The target is the regulatory chain of an archaeal aspartate carbamoyltransferase: MAKDIRITPIKNGTAIDHLNTGSAYKILEVLDLRDFTVTVGMNVESRKMGKKDIMFIEGRELSKNELNTIALVGKGATINIIRDAEIKNKSELGYPESVEGIMKCINPKCITNAERIPAKFQIRKEPLEAKCFYCEMRMGEKEIISSIKSD

The starting design is a 76-residue minibinder: GIIIKDNKLIYKSENNQIIIVLGVPDDIPYEELKRLFKEQIEGYEKQAKKQEESEDKEEILNYAGLHKALVKALSQ

Co-folded model of the target and the binder:
């Protein structure tokens, strides 16, 4: 019972900083983080942004698809990889050039909705837009976020 | 106030800051939580002292600040 307390000093994990307010909650909705210890601060004061969200995810490293999902929701956030209680890598989340297997195409006639084929999209920025590789349907930011698979 | 339910802790401050911690057992004593969060505060503060850049220090100290707010709330 008390033997499985996972609240410990962070040795290995991923810190996500400089999220726009609301982004951390959306990440929690769309990403399955049940196997991790996660600390989330919402509406935290920030010198750079006025207010921000922050997350710290302890445990295994995030997968490429998990990072791509976070990037689509929390563009511009700072990612810190912590290993052996030290920050080893620091980077800014940018949109990936393409994504596969993390969101559905909004075109009901797309073959990826009829068959077990992972949907693949080319991502453009400013504005955020995804174009389906299979049917060329275009999805704006609102459609992208609502189409991310939570399973 | 602090709510511990469904293996998570939720705290909402007077200033509408929200802190959520996953993986918190529903029946954990407040004194044990305070002890654990104090250990995390110490860890974050030690890590912050290792950083050369002030921005990196600030980021880590934000986590210490979240846990300090939780300790304060658990003590009330």
């Amino acid at each position: 019972m008390a033997k499985d307390i996972r609240i410990t000093p962070i040795k290995n994990g991923t810190a996500i900083d400089h999220l726009n307010t609301g982004s951390a909650y959306k990440i929690l909705e769309v990403l399955d983080l049940r196997d991790f210890t996660v600390t989330v601060g919402m509406n935290v004061e920030s010198r750079k942004m006025g207010k921000k969200d922050i997350m710290f995810i302890e445990g295994r490293e995030l997968s490429k698809n998990e990072l791509n999902t976070i990037a689509l929701v929390g563009k511009g956030a700072t990612i810190n990889i912590i290993r052996d209680a030290e920050i080893k890598n620091k980077s800014e989340l940018g949109y990936p050039e393409s994504v596969e297997g993390i969101m559905k195409c909004i075109n009901p006639k797309c073959i990826t909705n009829a068959e077990r084929i992972p949907a693949k999209f080319q991502i453009r920025k400013e504005p955020l837009e995804a174009k389906c590789f299979y049917c060329e349907m275009r999805m704006g930011e609102k459609e992208i976020i609502s189409s991310i698979k939570s399973d | 106030g602090i709510i511990i339910k469904d293996n998570k802790l939720i705290y909402k401050s007077e200033n509408n800051q929200i802190i959520i911690v996953l993986g918190v057992p529903d029946d954990i004593p407040y004194e044990e939580l305070k002890r654990l969060f104090k250990e995390q505060i110490e860890g974050y503060e030690k890590q912050a002292k290792k950083q050369e850049e002030s921005e990196d220090k600030e980021e880590i100290l934000n986590y210490a600040g979240l846990h300090k707010a939780l300790v304060k709330a658990l003590s009330q």

The binder's third strand pairs with the target strand running from Val38 to Val44. Its first helix lies against the target's loop from Ile5 to Ile10, and its second covers a sheet surface bearing target Asp17, Ile54, Phe56 and Ile87, with lysines and an arginine at the rim. All structures and outcomes here are computed predictions, untested by experiment.

Will proline in place of Ile18 let the binder engage the target more strongly? This third-strand isoleucine rests against target Met42 and shares a backbone hydrogen bond with it.

Result: No, predicted binding is about as strong, and the starting design remains the current lead. Proline keeps both contacts. It has no backbone NH, so the bond presumably uses its carbonyl.

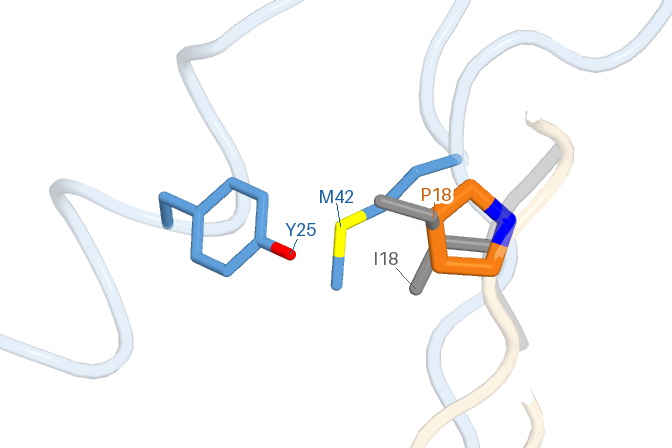
Proline (orange) in place of Ile18 (gray), with target Tyr25 and Met42 in blue. Dashes in these pictures mark polar contacts in a single prediction; the text goes by what most predictions agree on, which may be fewer bonds.

Ile60, in the binder's second helix, touches target Ile87. Is it true, as a colleague thinks, that the variant with tyrosine in place of Ile60 binds more poorly?

Result: No, it is predicted to bind more strongly and becomes the current lead. Tyrosine contacts target Glu86 and Ile87 and hydrogen-bonds to the Ile87 backbone, while the binder shifts position. A longer side chain with a polar tip probably suits this strand.

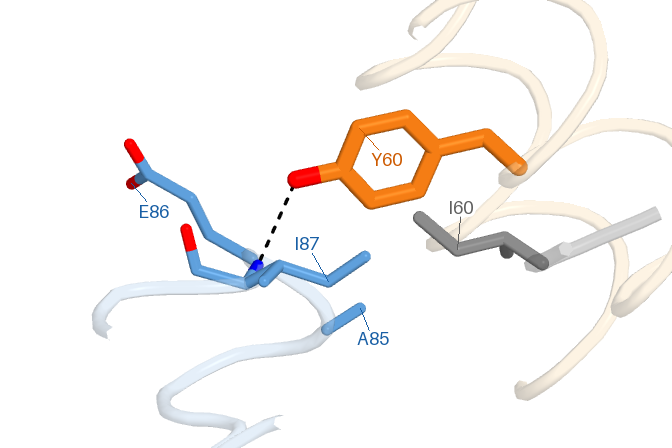
Tyrosine in place of Ile60, beside target Ala85, Glu86 and Ile87.

Would you expect tyrosine in place of Gln17, a third-strand residue lying against target Val44, to loosen the binder's hold?

Result: Yes, the modelled hold loosens greatly. Tyrosine still touches target Val44, while contacts along the binder's first helix rearrange. The ring may be hard to accommodate, though the local contacts do not explain so large a loss.

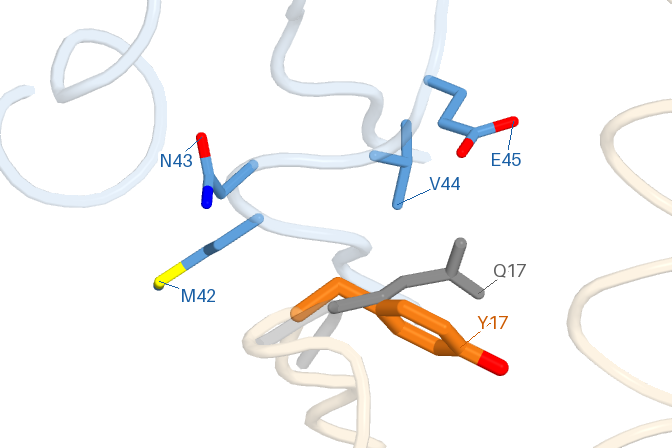
Tyrosine in place of Gln17, with target Met42 through Glu45.

Glu32, in the binder's first helix, makes no lasting contact with the target. Will valine in place of Glu32 strengthen binding?

Result: No, computed binding is much the same. Valine reaches target Ile5, but this small nonpolar contact apparently adds little, and the substitution is not kept.

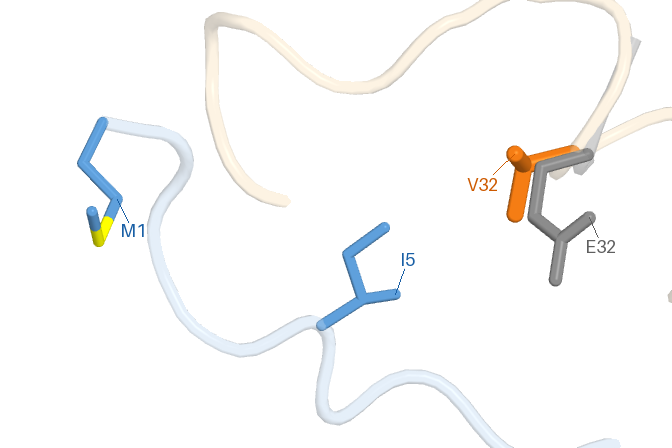
Valine in place of Glu32, with target Met1 and Ile5.

The binder's loop residue Val24 sits against target Ile7. Is my colleague right that phenylalanine in place of Val24 weakens binding?

Result: Yes, the prediction agrees. Phenylalanine only grazes target Ile7, and binder Glu58 loses its salt bridge to target Arg47. The compact valine probably fits where a large ring cannot settle.

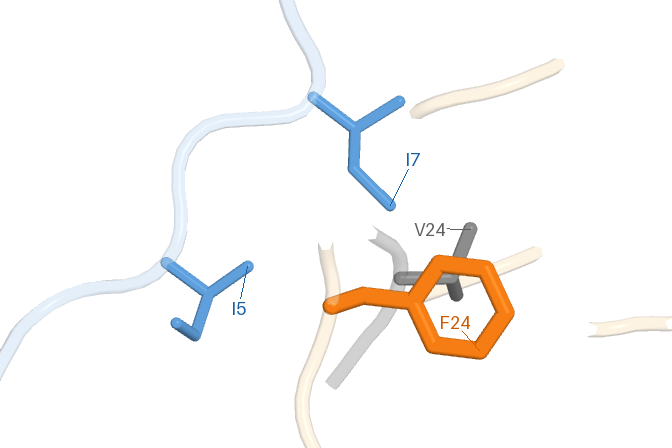
Phenylalanine in place of Val24, near target Ile5 and Ile7.

Would aspartate in place of Glu58 loosen the hold? This second-helix glutamate lies along target Arg47 and forms a salt bridge with it.

Result: No, the predicted hold is essentially unchanged, and glutamate stays. Aspartate preserves the salt bridge, suggesting that charge matters more here than length.

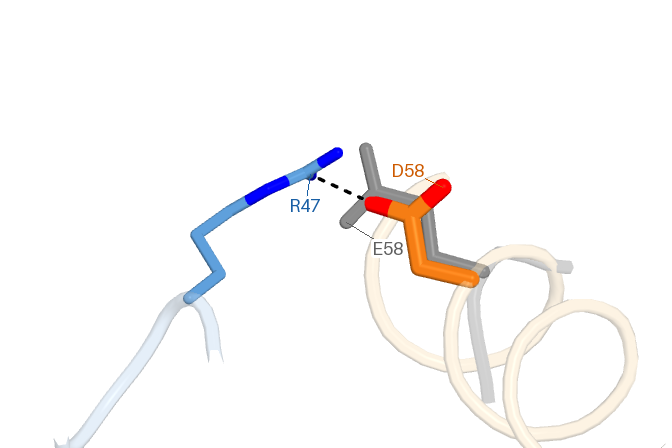
Aspartate in place of Glu58, beside target Arg47.

Will isoleucine in place of Gly23, a loop residue that just brushes target Arg6 and Ile7, give stronger engagement?

Result: No, modelled engagement is weaker. Isoleucine gains packing and a backbone hydrogen bond with target Val38, but the binder moves, and its Asn16 and Ile18 lose their backbone bonds to target Asn43 and Met42. Added bulk at one end of the strand seems to unseat the other.

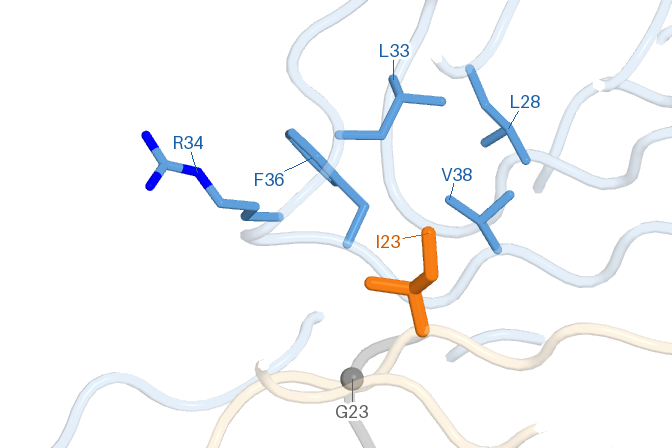
Isoleucine in place of Gly23, with target Leu28, Leu33, Phe36 and Val38.

Binder Ile20 pairs its backbone with target Val40. My colleague suspects that valine in place of Ile20 binds more poorly; do you agree?

Result: Yes, predicted binding is poorer. The backbone bond survives, so the contacts offer no clear explanation. Being one carbon smaller, valine may cover the neighbouring nonpolar surface less fully.

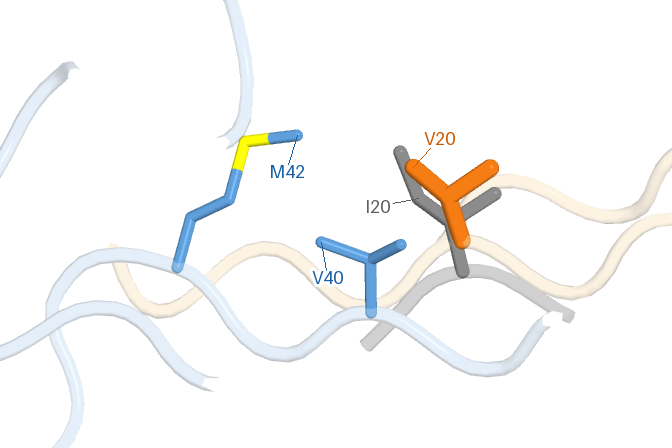
Valine in place of Ile20, with target Val40 and Met42.

Tyr63, in the binder's second helix, hydrogen-bonds to target Asp17 and Asn80 and lies against Asp17, Ile54 and Phe56. Would you expect phenylalanine in place of Tyr63 to loosen the hold?

Result: No, the computed hold tightens, and this variant, which retains Tyr60, becomes the current lead. The binder resettles with the ring against target Ile54, Met55 and Phe56. Burying a hydroxyl means stripping away its water, and the two hydrogen bonds may not repay that cost on a largely nonpolar patch.

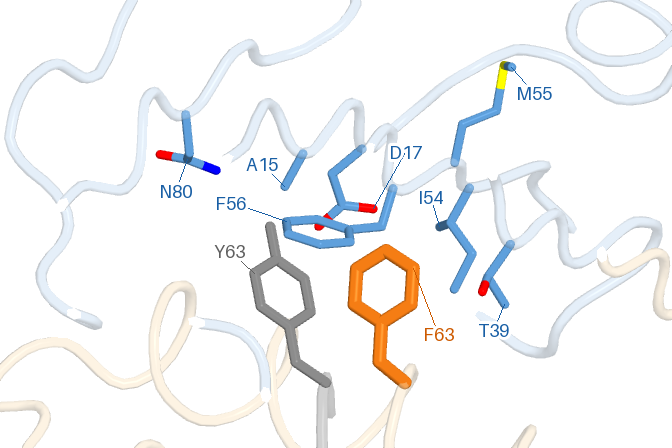
Phenylalanine in place of Tyr63, among target Asp17, Ile54, Met55, Phe56 and Asn80.

Will methionine in place of Leu36, which meets target Ile5 and Ile7 from the first helix, make the binder engage more strongly?

Result: No, it is expected to engage about as strongly, so leucine stays. Methionine keeps only the contact with target Ile7, which suggests that an exact fit matters little here.

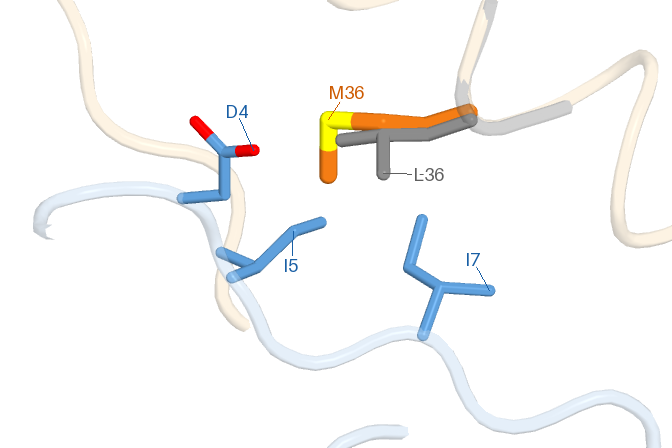
Methionine in place of Leu36, with target Asp4, Ile5 and Ile7.

Gln40, also in the binder's first helix, touches target Ile7 and hydrogen-bonds to the backbone of target Thr8. Is it true that methionine in place of Gln40 gives poorer binding?

Result: Yes, modelled binding is poorer. Methionine touches both target residues but makes no hydrogen bond. One possible cost is that it screens polar backbone from water without offering it a partner.

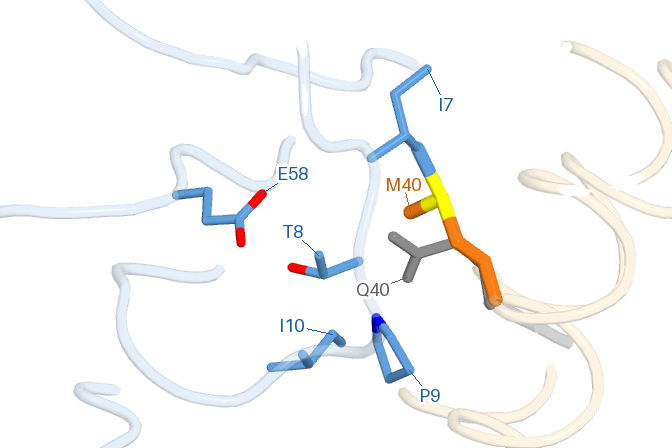
Methionine in place of Gln40, along target Ile7 through Ile10.

In the current lead, Gln17 still leans on target Val44. Would histidine in place of Gln17 loosen the hold?

Result: Yes, it is predicted to loosen. Histidine exchanges that contact for a hydrogen bond to the backbone of target Asn43. Taken with the tyrosine variant, this suggests that a flexible chain suits the position better than a ring.

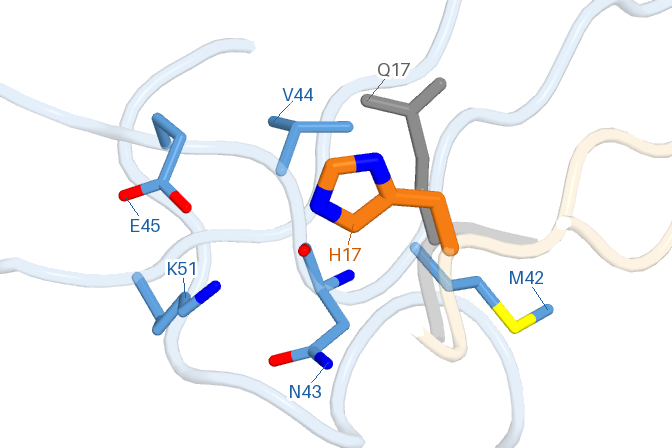
Histidine in place of Gln17, with target Asn43, Val44 and Glu45.

Binder Glu58 now makes only glancing contact with target Arg47. Will glutamine in place of Glu58 strengthen engagement?

Result: No, computed engagement weakens. Glutamine finds no stable partner. Since aspartate is tolerated in an earlier lead, negative charge near this basic rim probably helps even without close contact.

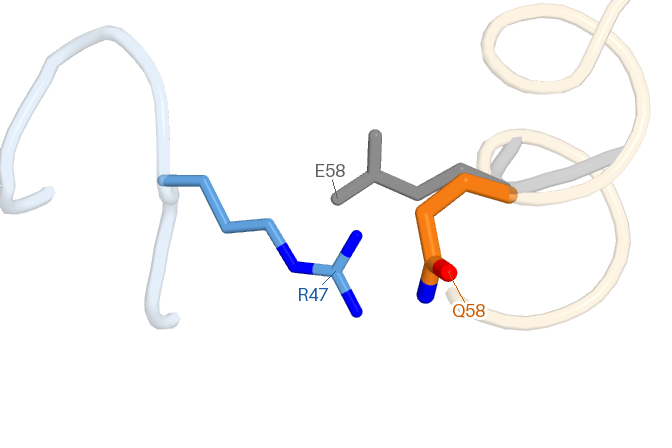
Glutamine in place of Glu58, near target Arg47.

Is my colleague right to expect poorer binding with aspartate in place of Gln40, the residue that touches target Ile7 and bonds to the target's Thr8 backbone?

Result: No, predicted binding is comparable, and the current lead stands. Aspartate makes no persistent contact, and several packing contacts elsewhere disappear. The glutamine's hydrogen bond therefore looks dispensable, and its loss alone cannot explain the methionine result.

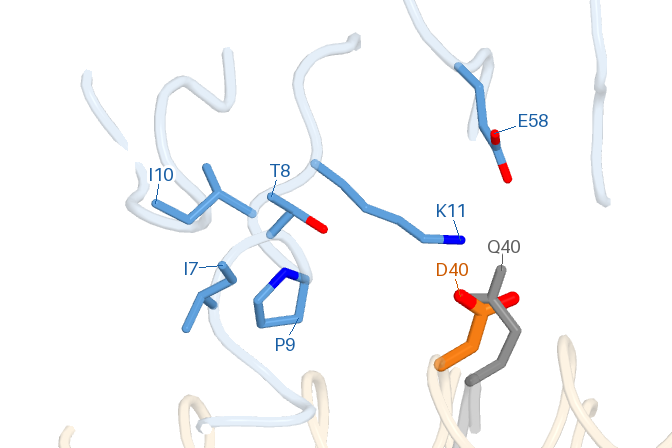
Aspartate in place of Gln40, along target Ile7 through Lys11.

Would you expect lysine in place of Leu36, against target Ile5 and Ile7, to loosen the hold?

Result: No, the modelled hold is about the same, and leucine is again retained. Lysine touches both isoleucines, probably using its hydrocarbon stem while its charged tip stays in water.

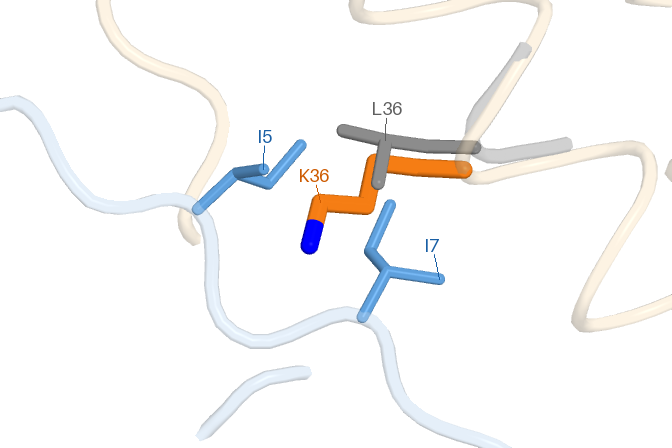
Lysine in place of Leu36, beside target Ile5 and Ile7.

Asp56, in the binder's second helix, forms a salt bridge with target Lys90. Will leucine in place of Asp56 let the binder engage more strongly?

Result: No, it is predicted to engage less strongly. Leucine contacts target Ile87, and binder Glu53 picks up a salt bridge to target Lys90. These gains apparently do not make up for the missing carboxylate.

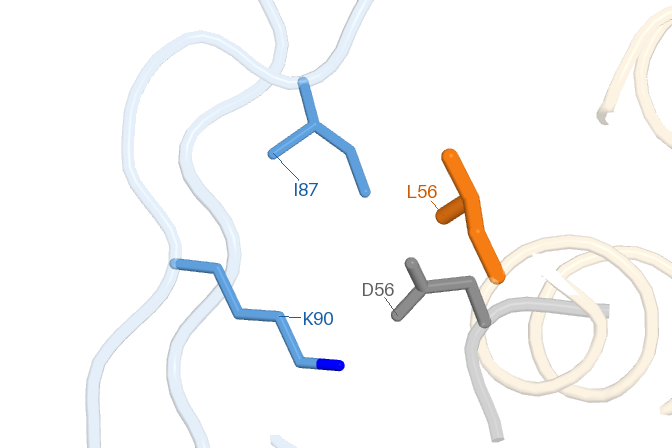
Leucine in place of Asp56, with target Ile87 and Lys90.

Glu59, in the same binder helix, hydrogen-bonds to target Asn80 and presses against target Asp17, another acid. My colleague thinks leucine in place of Glu59 binds more poorly; what is your opinion?

Result: It is predicted to bind more strongly, and becomes the current lead. Leucine sits against target Asp17 and Ile54, while binder Glu58 gains a salt bridge to target Lys52. Relief of charge repulsion and added nonpolar packing probably outweigh the lost hydrogen bond.

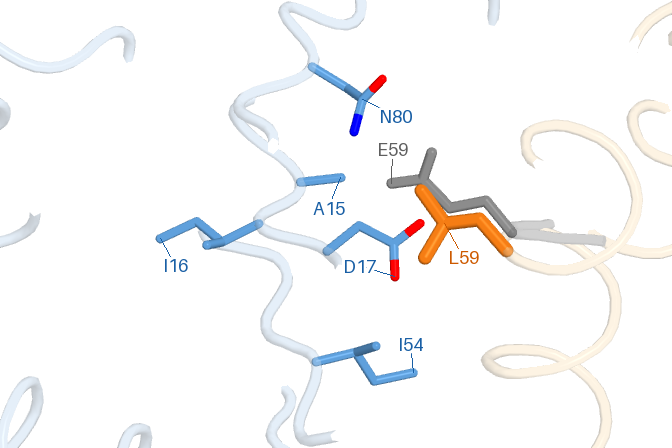
Leucine in place of Glu59, among target Ala15, Asp17, Ile54 and Asn80.

The best design overall carries Leu59, Tyr60 and Phe63, and is predicted to bind far better than the start, with a confidently modelled interface: GIIIKDNKLIYKSENNQIIIVLGVPDDIPYEELKRLFKEQIEGYEKQAKKQEESEDKELYLNFAGLHKALVKALSQ

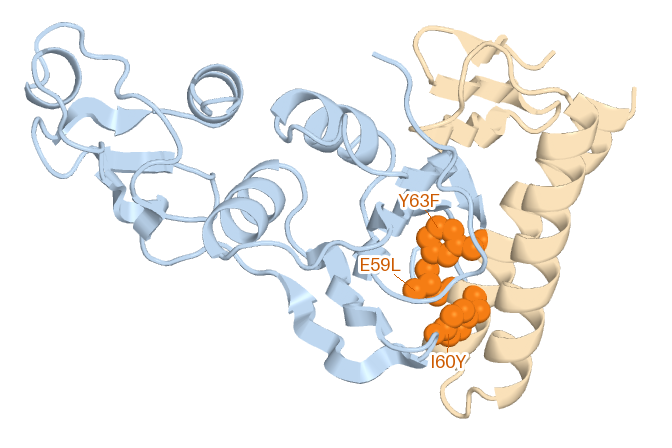
The final complex, with the target pale blue, the binder pale orange and the side chains that differ from the start as orange spheres.

What, then, does this target want from a binder? The predictions favor an intact strand pairing, with binder positions 18, 20 and 22 bonded to the backbones of target Met42, Val40 and Val38. Around that strand they prefer glutamine to a ring at 17, isoleucine to valine at 20, and the small Gly23 and Val24 to the bulkier residues tried. The binder's first helix is more forgiving: leucine, methionine or lysine serves at 36, and glutamine or aspartate at 40, where methionine is best avoided.

The predicted gains all lie in the binder's second helix. There the models favor leucine at 59 and phenylalanine at 63 over the patch around target Ile54, with no acid at 59 or hydroxyl at 63 facing target Asp17. They also favor tyrosine at 60, reaching the target backbone around Ala85 to Ile87, and negative charges kept at 56 and 58, facing the target's Lys90, Arg47 and Lys52.